Target, the divalent-cation tolerance protein CutA from Nitrosomonas sp.: MIETMLVITNFPDKKSALTFAQALIDKRLAACVNIMNGCTSVYRWQNNTEIADEIPIFVKTQPAHYQQVEELIVAMHPYELPEVITVPITGGLSDYLQWIIEETT
Starting binder, an antibody Fv with a heavy-chain and a light-chain variable domain: VH: EVQLVQSGAEVKKPGESLKISCQAFGYTSDFNFMEWIRQMPGQGLEWIGLILPFIGFPNYNENFKGQATLSADKSSSTAYLQWSSLKASDTAMYFCARDISSSYYTFALGYWGQGTMVTVSS VL: DVVMTQTPLSLPVTPGEPASISCTSGQSPPHPRGRNSLHWYLQKPGQSPKLLIYKDSNRFSGVPDRFSGSGSGTDFTLKISRVEAEDVGVYFCSQYLKLVTTFGQGTKLEIK

Structure prediction before any mutation:
Amino acid sequence: MIETMLVITNFPDKKSALTFAQALIDKRLAACVNIMNGCTSVYRWQNNTEIADEIPIFVKTQPAHYQQVEELIVAMHPYELPEVITVPITGGLSDYLQWIIEETT
Amino acid sequence: EVQLVQSGAEVKKPGESLKISCQAFGYTSDFNFMEWIRQMPGQGLEWIGLILPFIGFPNYNENFKGQATLSADKSSSTAYLQWSSLKASDTAMYFCARDISSSYYTFALGYWGQGTMVTVSS
Amino acid sequence: DVVMTQTPLSLPVTPGEPASISCTSGQSPPHPRGRNSLHWYLQKPGQSPKLLIYKDSNRFSGVPDRFSGSGSGTDFTLKISRVEAEDVGVYFCSQYLKLVTTFGQGTKLEIK
């Protein structure tokens, strides 16, 4: 059974997202990082409704690297409370899931 | 009670290189971000760079790229600053410092080494 | 590149009187959820700097309550309600953003 995970975060701009993604790849903490075009986020913050344009980022990695990925997000992210959530990958193309493991080992 | 202990003072000639160590005690299992700062005599604080110890990823002040090199050894809780091709203007006190270590990374430098005086003269 | 501007650079104070030091960040307007990584340090003669205030207004362990910090946006203030002789030294603000720490020039506080 190939254990892989998706880490999701949102950055405020594409330049910081790309710098973050390159650092993950260079350190073999992710096999692939998807940087999306953007989304509109609606949320409450300090009693105010906020609307912001953000850049969603999907990090494909293995569970063993989560703490290092979190460390890098917190260090590079401009937000006081950055979004960092995980989704276990419960299935997929076997060769692709194996590739994720190989590129993060 | 975190303590940072730096290697001793050094006297160097122009063109020589430097390697300073900074060892953390009392907080070894959570060896956190380490930052390096220098202070020329009578001057303010100049940030040199930082290193993320889990990853080993350094980031530098643009003014010191190509001169300063940061590294860390997690197994010994030791960070290193290397400086190539020293000049007389590199005469300074060199400090290591790190985060106060909270549940939310604060990047507040709560713990400082004692400083390493480096004198570069002919 | 962020520039931190401190004022005043020299601050002579009579013991028992209040003191105030300002720090202005030259960065772009902050994000509404922007990280508050503005900190204050005191360096006494011949010593390493010591953390006084972190994240704008939080006193570090062992710092007397006569020290307080405040601010918003790009403008930050350190206040000493009643200056004592032991408060002499150079005060630095700093800000952390995206793997970079920037220090202000320093404010030398002296007893007149």

Residues are numbered sequentially along each chain as shown. Every structure and every verdict on binding here is computed, none measured; the verdicts come from a predicted interface score.

The site on CutA combines a helix (Gln68, Glu71, Leu72, Ala75, Met76), the loop after it (His77 to Leu81) and nearby strand residues (Tyr43, Trp45, Glu50, Glu54). It is greasy in places, but has several acidic side chains and one lysine, Lys27, at its edge. In the starting model the heavy-chain loops cover the helix, while light-chain CDR-L1 reaches the loop and strands.

The first design carries light-chain R33L, in CDR-L1. The mutation seems to hurt binding, and the predicted loss is large. Arg33 packs against target Tyr43, Trp45 and Tyr79 and forms a salt bridge with Glu54; with Leu33 the model no longer places the interface reliably. Leucine has no charge to offer Glu54, which probably contributes. The starting binder remains the working design.

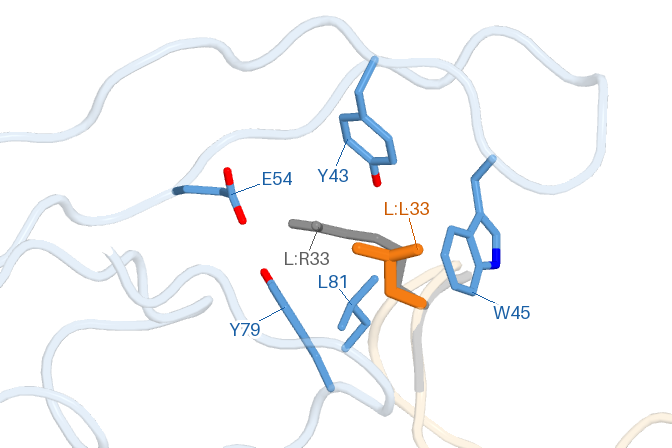
Light-chain R33L beside target Tyr43, Trp45, Glu54, Tyr79 and Leu81, with the old side chain gray, the new one orange and the target blue. Each close-up shows one of several predicted models, with close polar atoms joined by dashes; the text counts only contacts that most of the models share.

The next design tests light-chain R33K at the same position. The predicted binding verdict is steady. Lys33 keeps the packing, the Glu54 salt bridge and the backbone pairing with Glu80, presumably because it is also long and positively charged. The working design is unchanged.

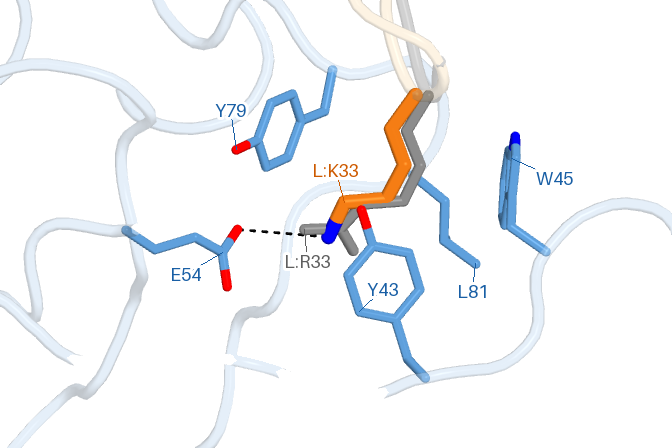
Light-chain R33K beside target Tyr43, Trp45, Glu54, Tyr79 and Leu81.

Light-chain P32H changes the neighboring CDR-L1 residue. It brings no clear departure from the working design in predicted affinity. Pro32 offers a backbone hydrogen bond to Trp45; His32 instead hydrogen-bonds to and packs against Glu50. One polar contact replaces another, which may be why little changes. Pro32 stays.

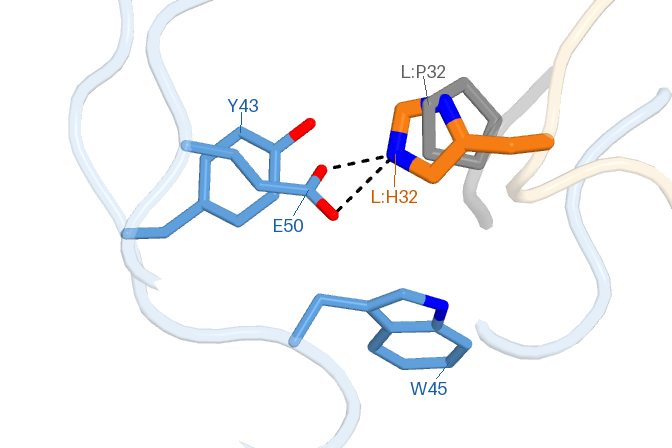
Light-chain P32H beside target Tyr43, Trp45 and Glu50.

Heavy-chain Y105R falls in CDR-H3, over the target helix. Binding-wise, the variant is predicted to be improved. Tyr105 packs on Val74; Arg105 keeps that contact and adds a salt bridge with Glu71. The gain plausibly reflects opposite charges meeting. Y105R is carried forward into the working design.

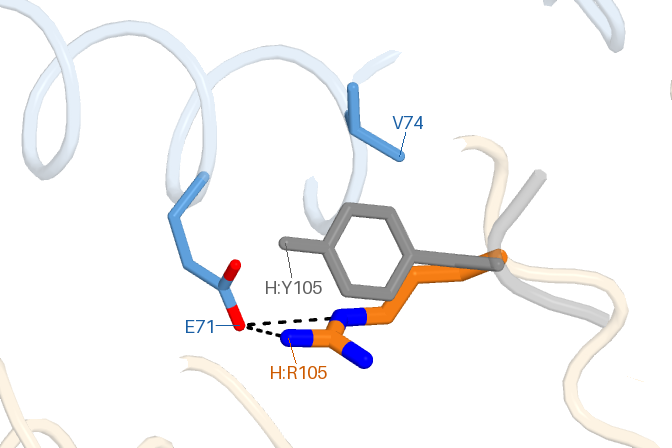
Heavy-chain Y105R beside target Glu71 and Val74.

Light-chain K98E reverses a charge in CDR-L3. It is predicted to be strongly unfavorable against the target. Lys98 packs on Pro78, whereas Glu98 makes only slight contact with Ser16, Ala75 and Met76, and neighboring Leu97 also loses its packing on Pro78. The lost contact with the loop is a likely factor. Lys98 stays.

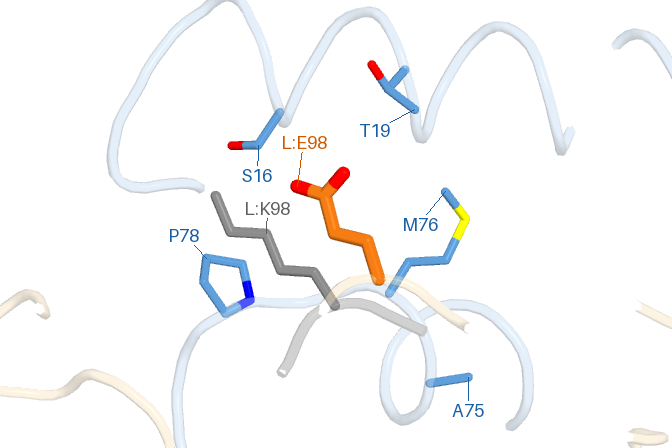
Light-chain K98E beside target Ser16, Thr19, Ala75, Met76 and Pro78.

Light-chain H31Y places a larger aromatic residue in CDR-L1. For this variant, the interface is predicted to bind worse. His31 packs on Tyr79, and Tyr31 adds Pro12 and Pro78, so the local contacts look richer. The whole pose shifts, however, and heavy-chain Ile55 loses its packing on Gln68 and Glu71, which may offset the local gain. His31 stays.

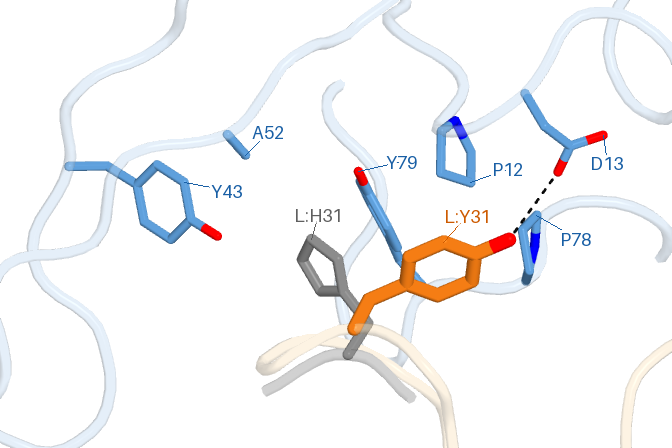
Light-chain H31Y beside target Pro12, Asp13, Tyr43, Ala52, Pro78 and Tyr79.

Light-chain R33S returns to the CDR-L1 arginine. The mutation seems to hurt binding in the prediction. Ser33 hydrogen-bonds to Tyr43, packs on Trp45 and keeps the backbone pairing with Glu80, but gives up the Glu54 salt bridge and the packing on Tyr43 and Tyr79. Serine is probably too short, and it lacks the charge. Arg33 stays.

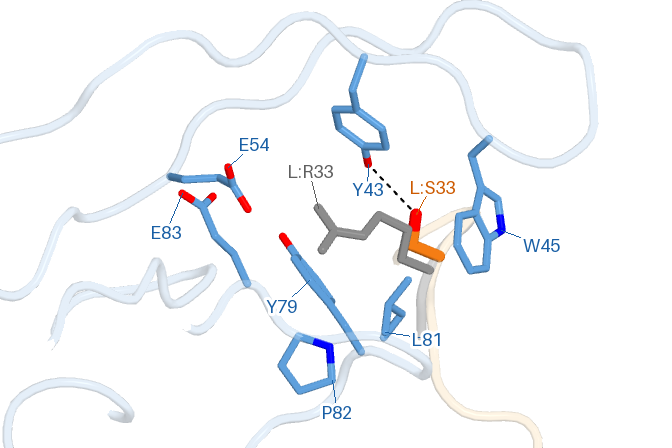
Light-chain R33S beside target Tyr43, Trp45, Glu54, Tyr79, Leu81, Pro82 and Glu83.

Heavy-chain F54S swaps a large aromatic residue in CDR-H2 for a small polar one. The predicted binding verdict is improved. Phe54 packs on Gln68; Ser54 makes a backbone hydrogen bond to Gln68 and another hydrogen bond to Glu71. A small polar residue seems to suit this polar stretch of helix better. F54S joins Y105R in the working design.

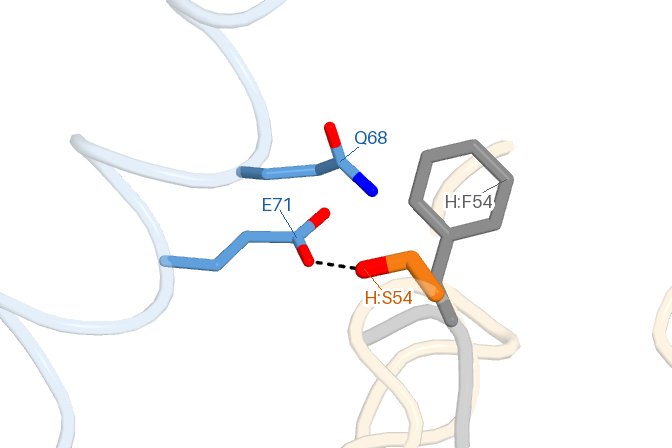
Heavy-chain F54S beside target Gln68 and Glu71.

Light-chain K98E is now tried again, in the updated background. Predicted affinity shows a large decline from the working design. Glu98 forms a salt bridge with Lys15 in place of the packing on Pro78, but the pose shifts, and heavy-chain Ser54 loses its backbone hydrogen bond to Gln68. The new charge pair apparently does not compensate for the rearrangement. Lys98 stays.

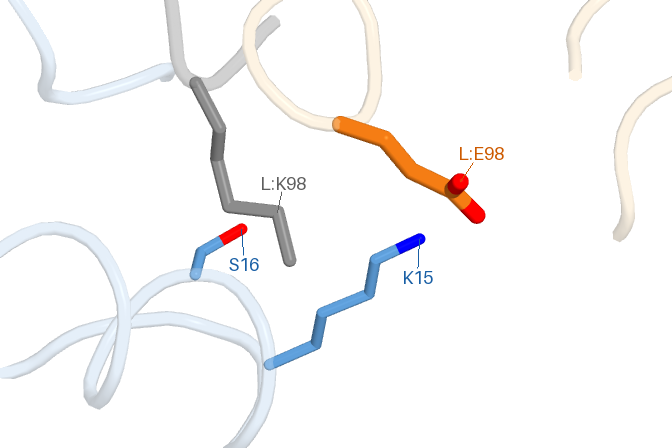
Light-chain K98E beside target Lys15 and Ser16, with the old binder laid onto the new pose.

The next design combines three light-chain mutations, H31Y/S37D/K98E. Binding-wise, the variant is predicted to be improved. Tyr31 packs on Pro12 and Tyr79 and hydrogen-bonds to Asp13. Glu98 now packs on Pro78, as Lys98 did, which may be part of why it is tolerated here. Asp37, where serine had no steady contact, sits near the like-charged Glu80, not an obvious benefit. Which mutation matters most cannot be separated. All three are carried forward.

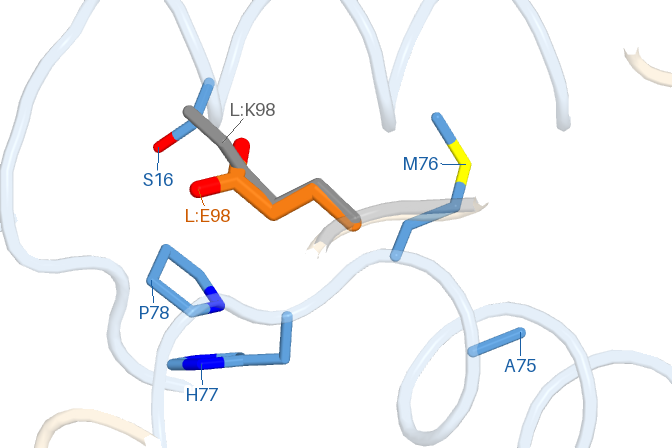
Light-chain K98E, from H31Y/S37D/K98E, beside target Ser16, Ala75, Met76, His77 and Pro78.

Light-chain L99E puts a charge at the neighboring CDR-L3 position. It is predicted to be strongly unfavorable against the target. Leu99 packs on Ala75 and Met76 and pairs with Ala75 through the backbone; with Glu99 the model finds no dependable placement. A charged side chain is likely a poor match for this apolar patch. Leu99 stays.

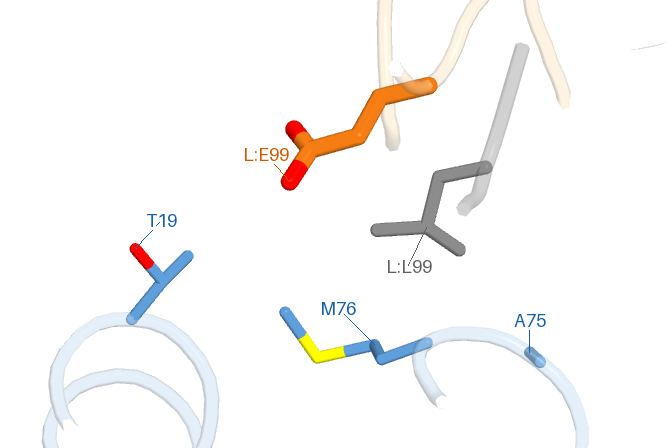
Light-chain L99E beside target Thr19, Ala75 and Met76, with the variant laid onto the earlier design's pose.

Heavy-chain S102I lies in CDR-H3, away from the target. For this variant, the interface is predicted to bind much worse. Neither Ser102 nor Ile102 has a steady target contact. Ser54 loses its backbone hydrogen bond to Gln68, but Phe31 and Phe33 gain packing on Glu71 and Ala75, so the contacts do not explain the size of the drop. Ser102 stays.

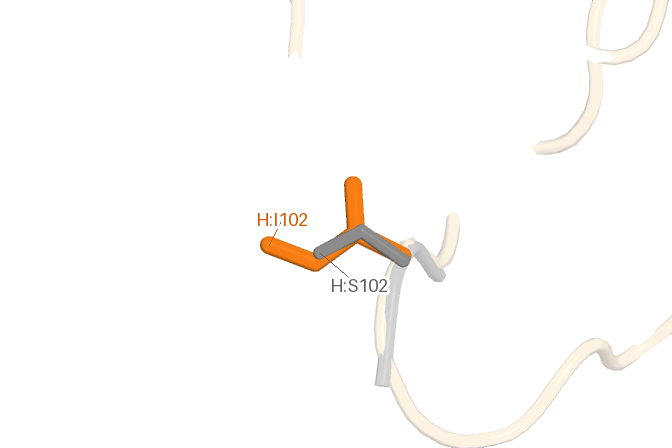
Heavy-chain S102I, with no target residue close enough to be drawn.

Heavy-chain F33I/P58T/S102I repeats that mutation alongside one in CDR-H1 and one in CDR-H2. Together they seem not to matter for predicted binding. None of the three positions has a steady target contact before or after. The other two mutations appear to offset the cost of S102I, though the contacts do not show how. The working design is unchanged.

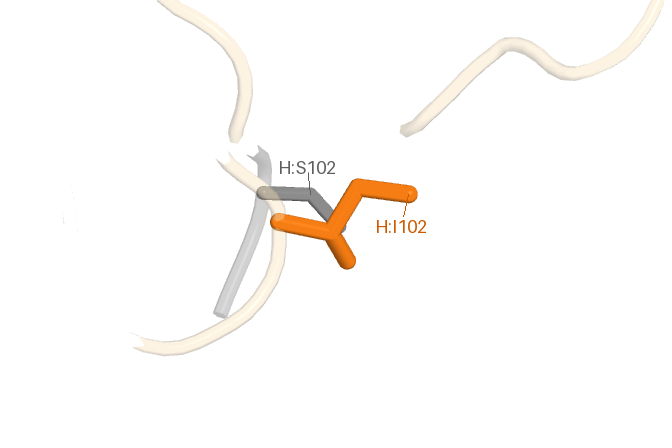
Heavy-chain S102I, from F33I/P58T/S102I, with no target residue close enough to be drawn.

Heavy-chain T106V removes a hydroxyl group in CDR-H3. The predicted binding verdict is steady. Residue 106 has no steady target contact in either form. Heavy-chain Tyr104 loses its packing on Leu81 and light-chain Arg35 a hydrogen bond to the backbone of Glu80, apparently without much consequence. Thr106 stays.

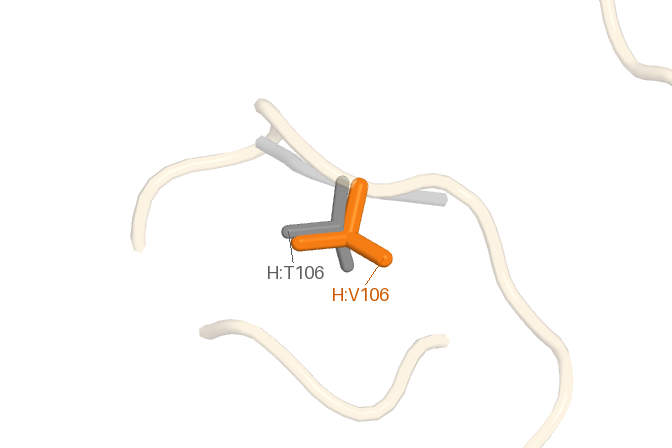
Heavy-chain T106V, with no target residue close enough to be drawn.

Heavy-chain S29F puts a bulky aromatic residue in CDR-H1. Predicted affinity shows a large decline from the working design. Residue 29 does not touch the target steadily in either form, but Leu52 loses its packing on Leu72 and Ala75, and Ser54 its backbone hydrogen bond to Gln68. The added bulk may disturb the neighboring loops. Ser29 stays.

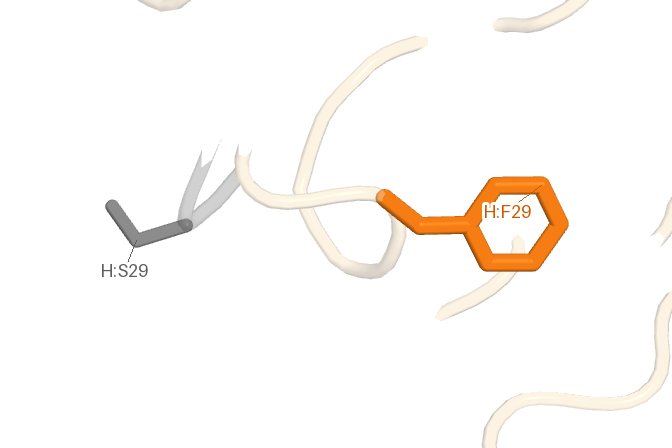
Heavy-chain S29F, with the old binder laid onto the new pose and no target residue close enough to be drawn.

The best design therefore carries heavy-chain F54S/Y105R and light-chain H31Y/S37D/K98E, and is predicted to bind far better than the starting binder.

Final binder: VH: EVQLVQSGAEVKKPGESLKISCQAFGYTSDFNFMEWIRQMPGQGLEWIGLILPSIGFPNYNENFKGQATLSADKSSSTAYLQWSSLKASDTAMYFCARDISSSYRTFALGYWGQGTMVTVSS VL: DVVMTQTPLSLPVTPGEPASISCTSGQSPPYPRGRNDLHWYLQKPGQSPKLLIYKDSNRFSGVPDRFSGSGSGTDFTLKISRVEAEDVGVYFCSQYLELVTTFGQGTKLEIK

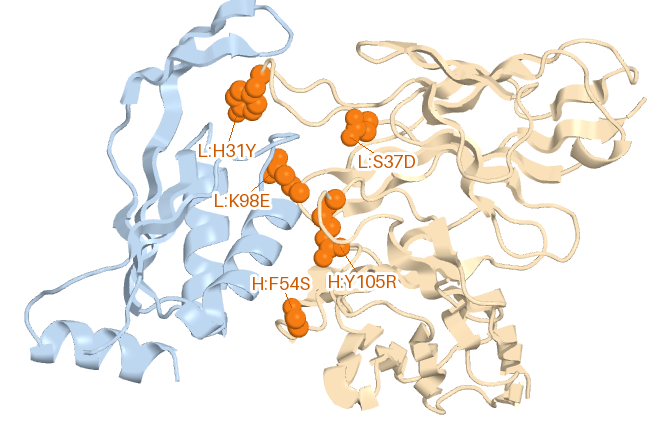
The whole final complex, with the target pale blue, the binder pale orange and the side chains that differ from the start as orange spheres.

For this target, the predictions favor a long, positively charged side chain at light-chain position 33, where arginine and lysine both reach Glu54 and leucine and serine do not serve. They favor an apolar residue at light-chain 99, against Ala75 and Met76, and disfavor a charge there. At heavy-chain 54, beside Gln68 and Glu71, a small polar residue is preferred to phenylalanine. At heavy-chain 105, arginine is preferred to tyrosine, although its salt bridge with Glu71 is absent from the final model, where it packs on Val74. Heavy-chain Leu52, Ile55 and Phe57 supply apolar packing over the helix and Lys27, but were never varied. Light-chain Tyr31 and Glu98 are favored only in combination with Asp37; H31Y and K98E each do worse alone, in earlier backgrounds, and S37D is untested by itself. Finally, positions without target contact still need care: S29F and S102I are both predicted to be costly alone.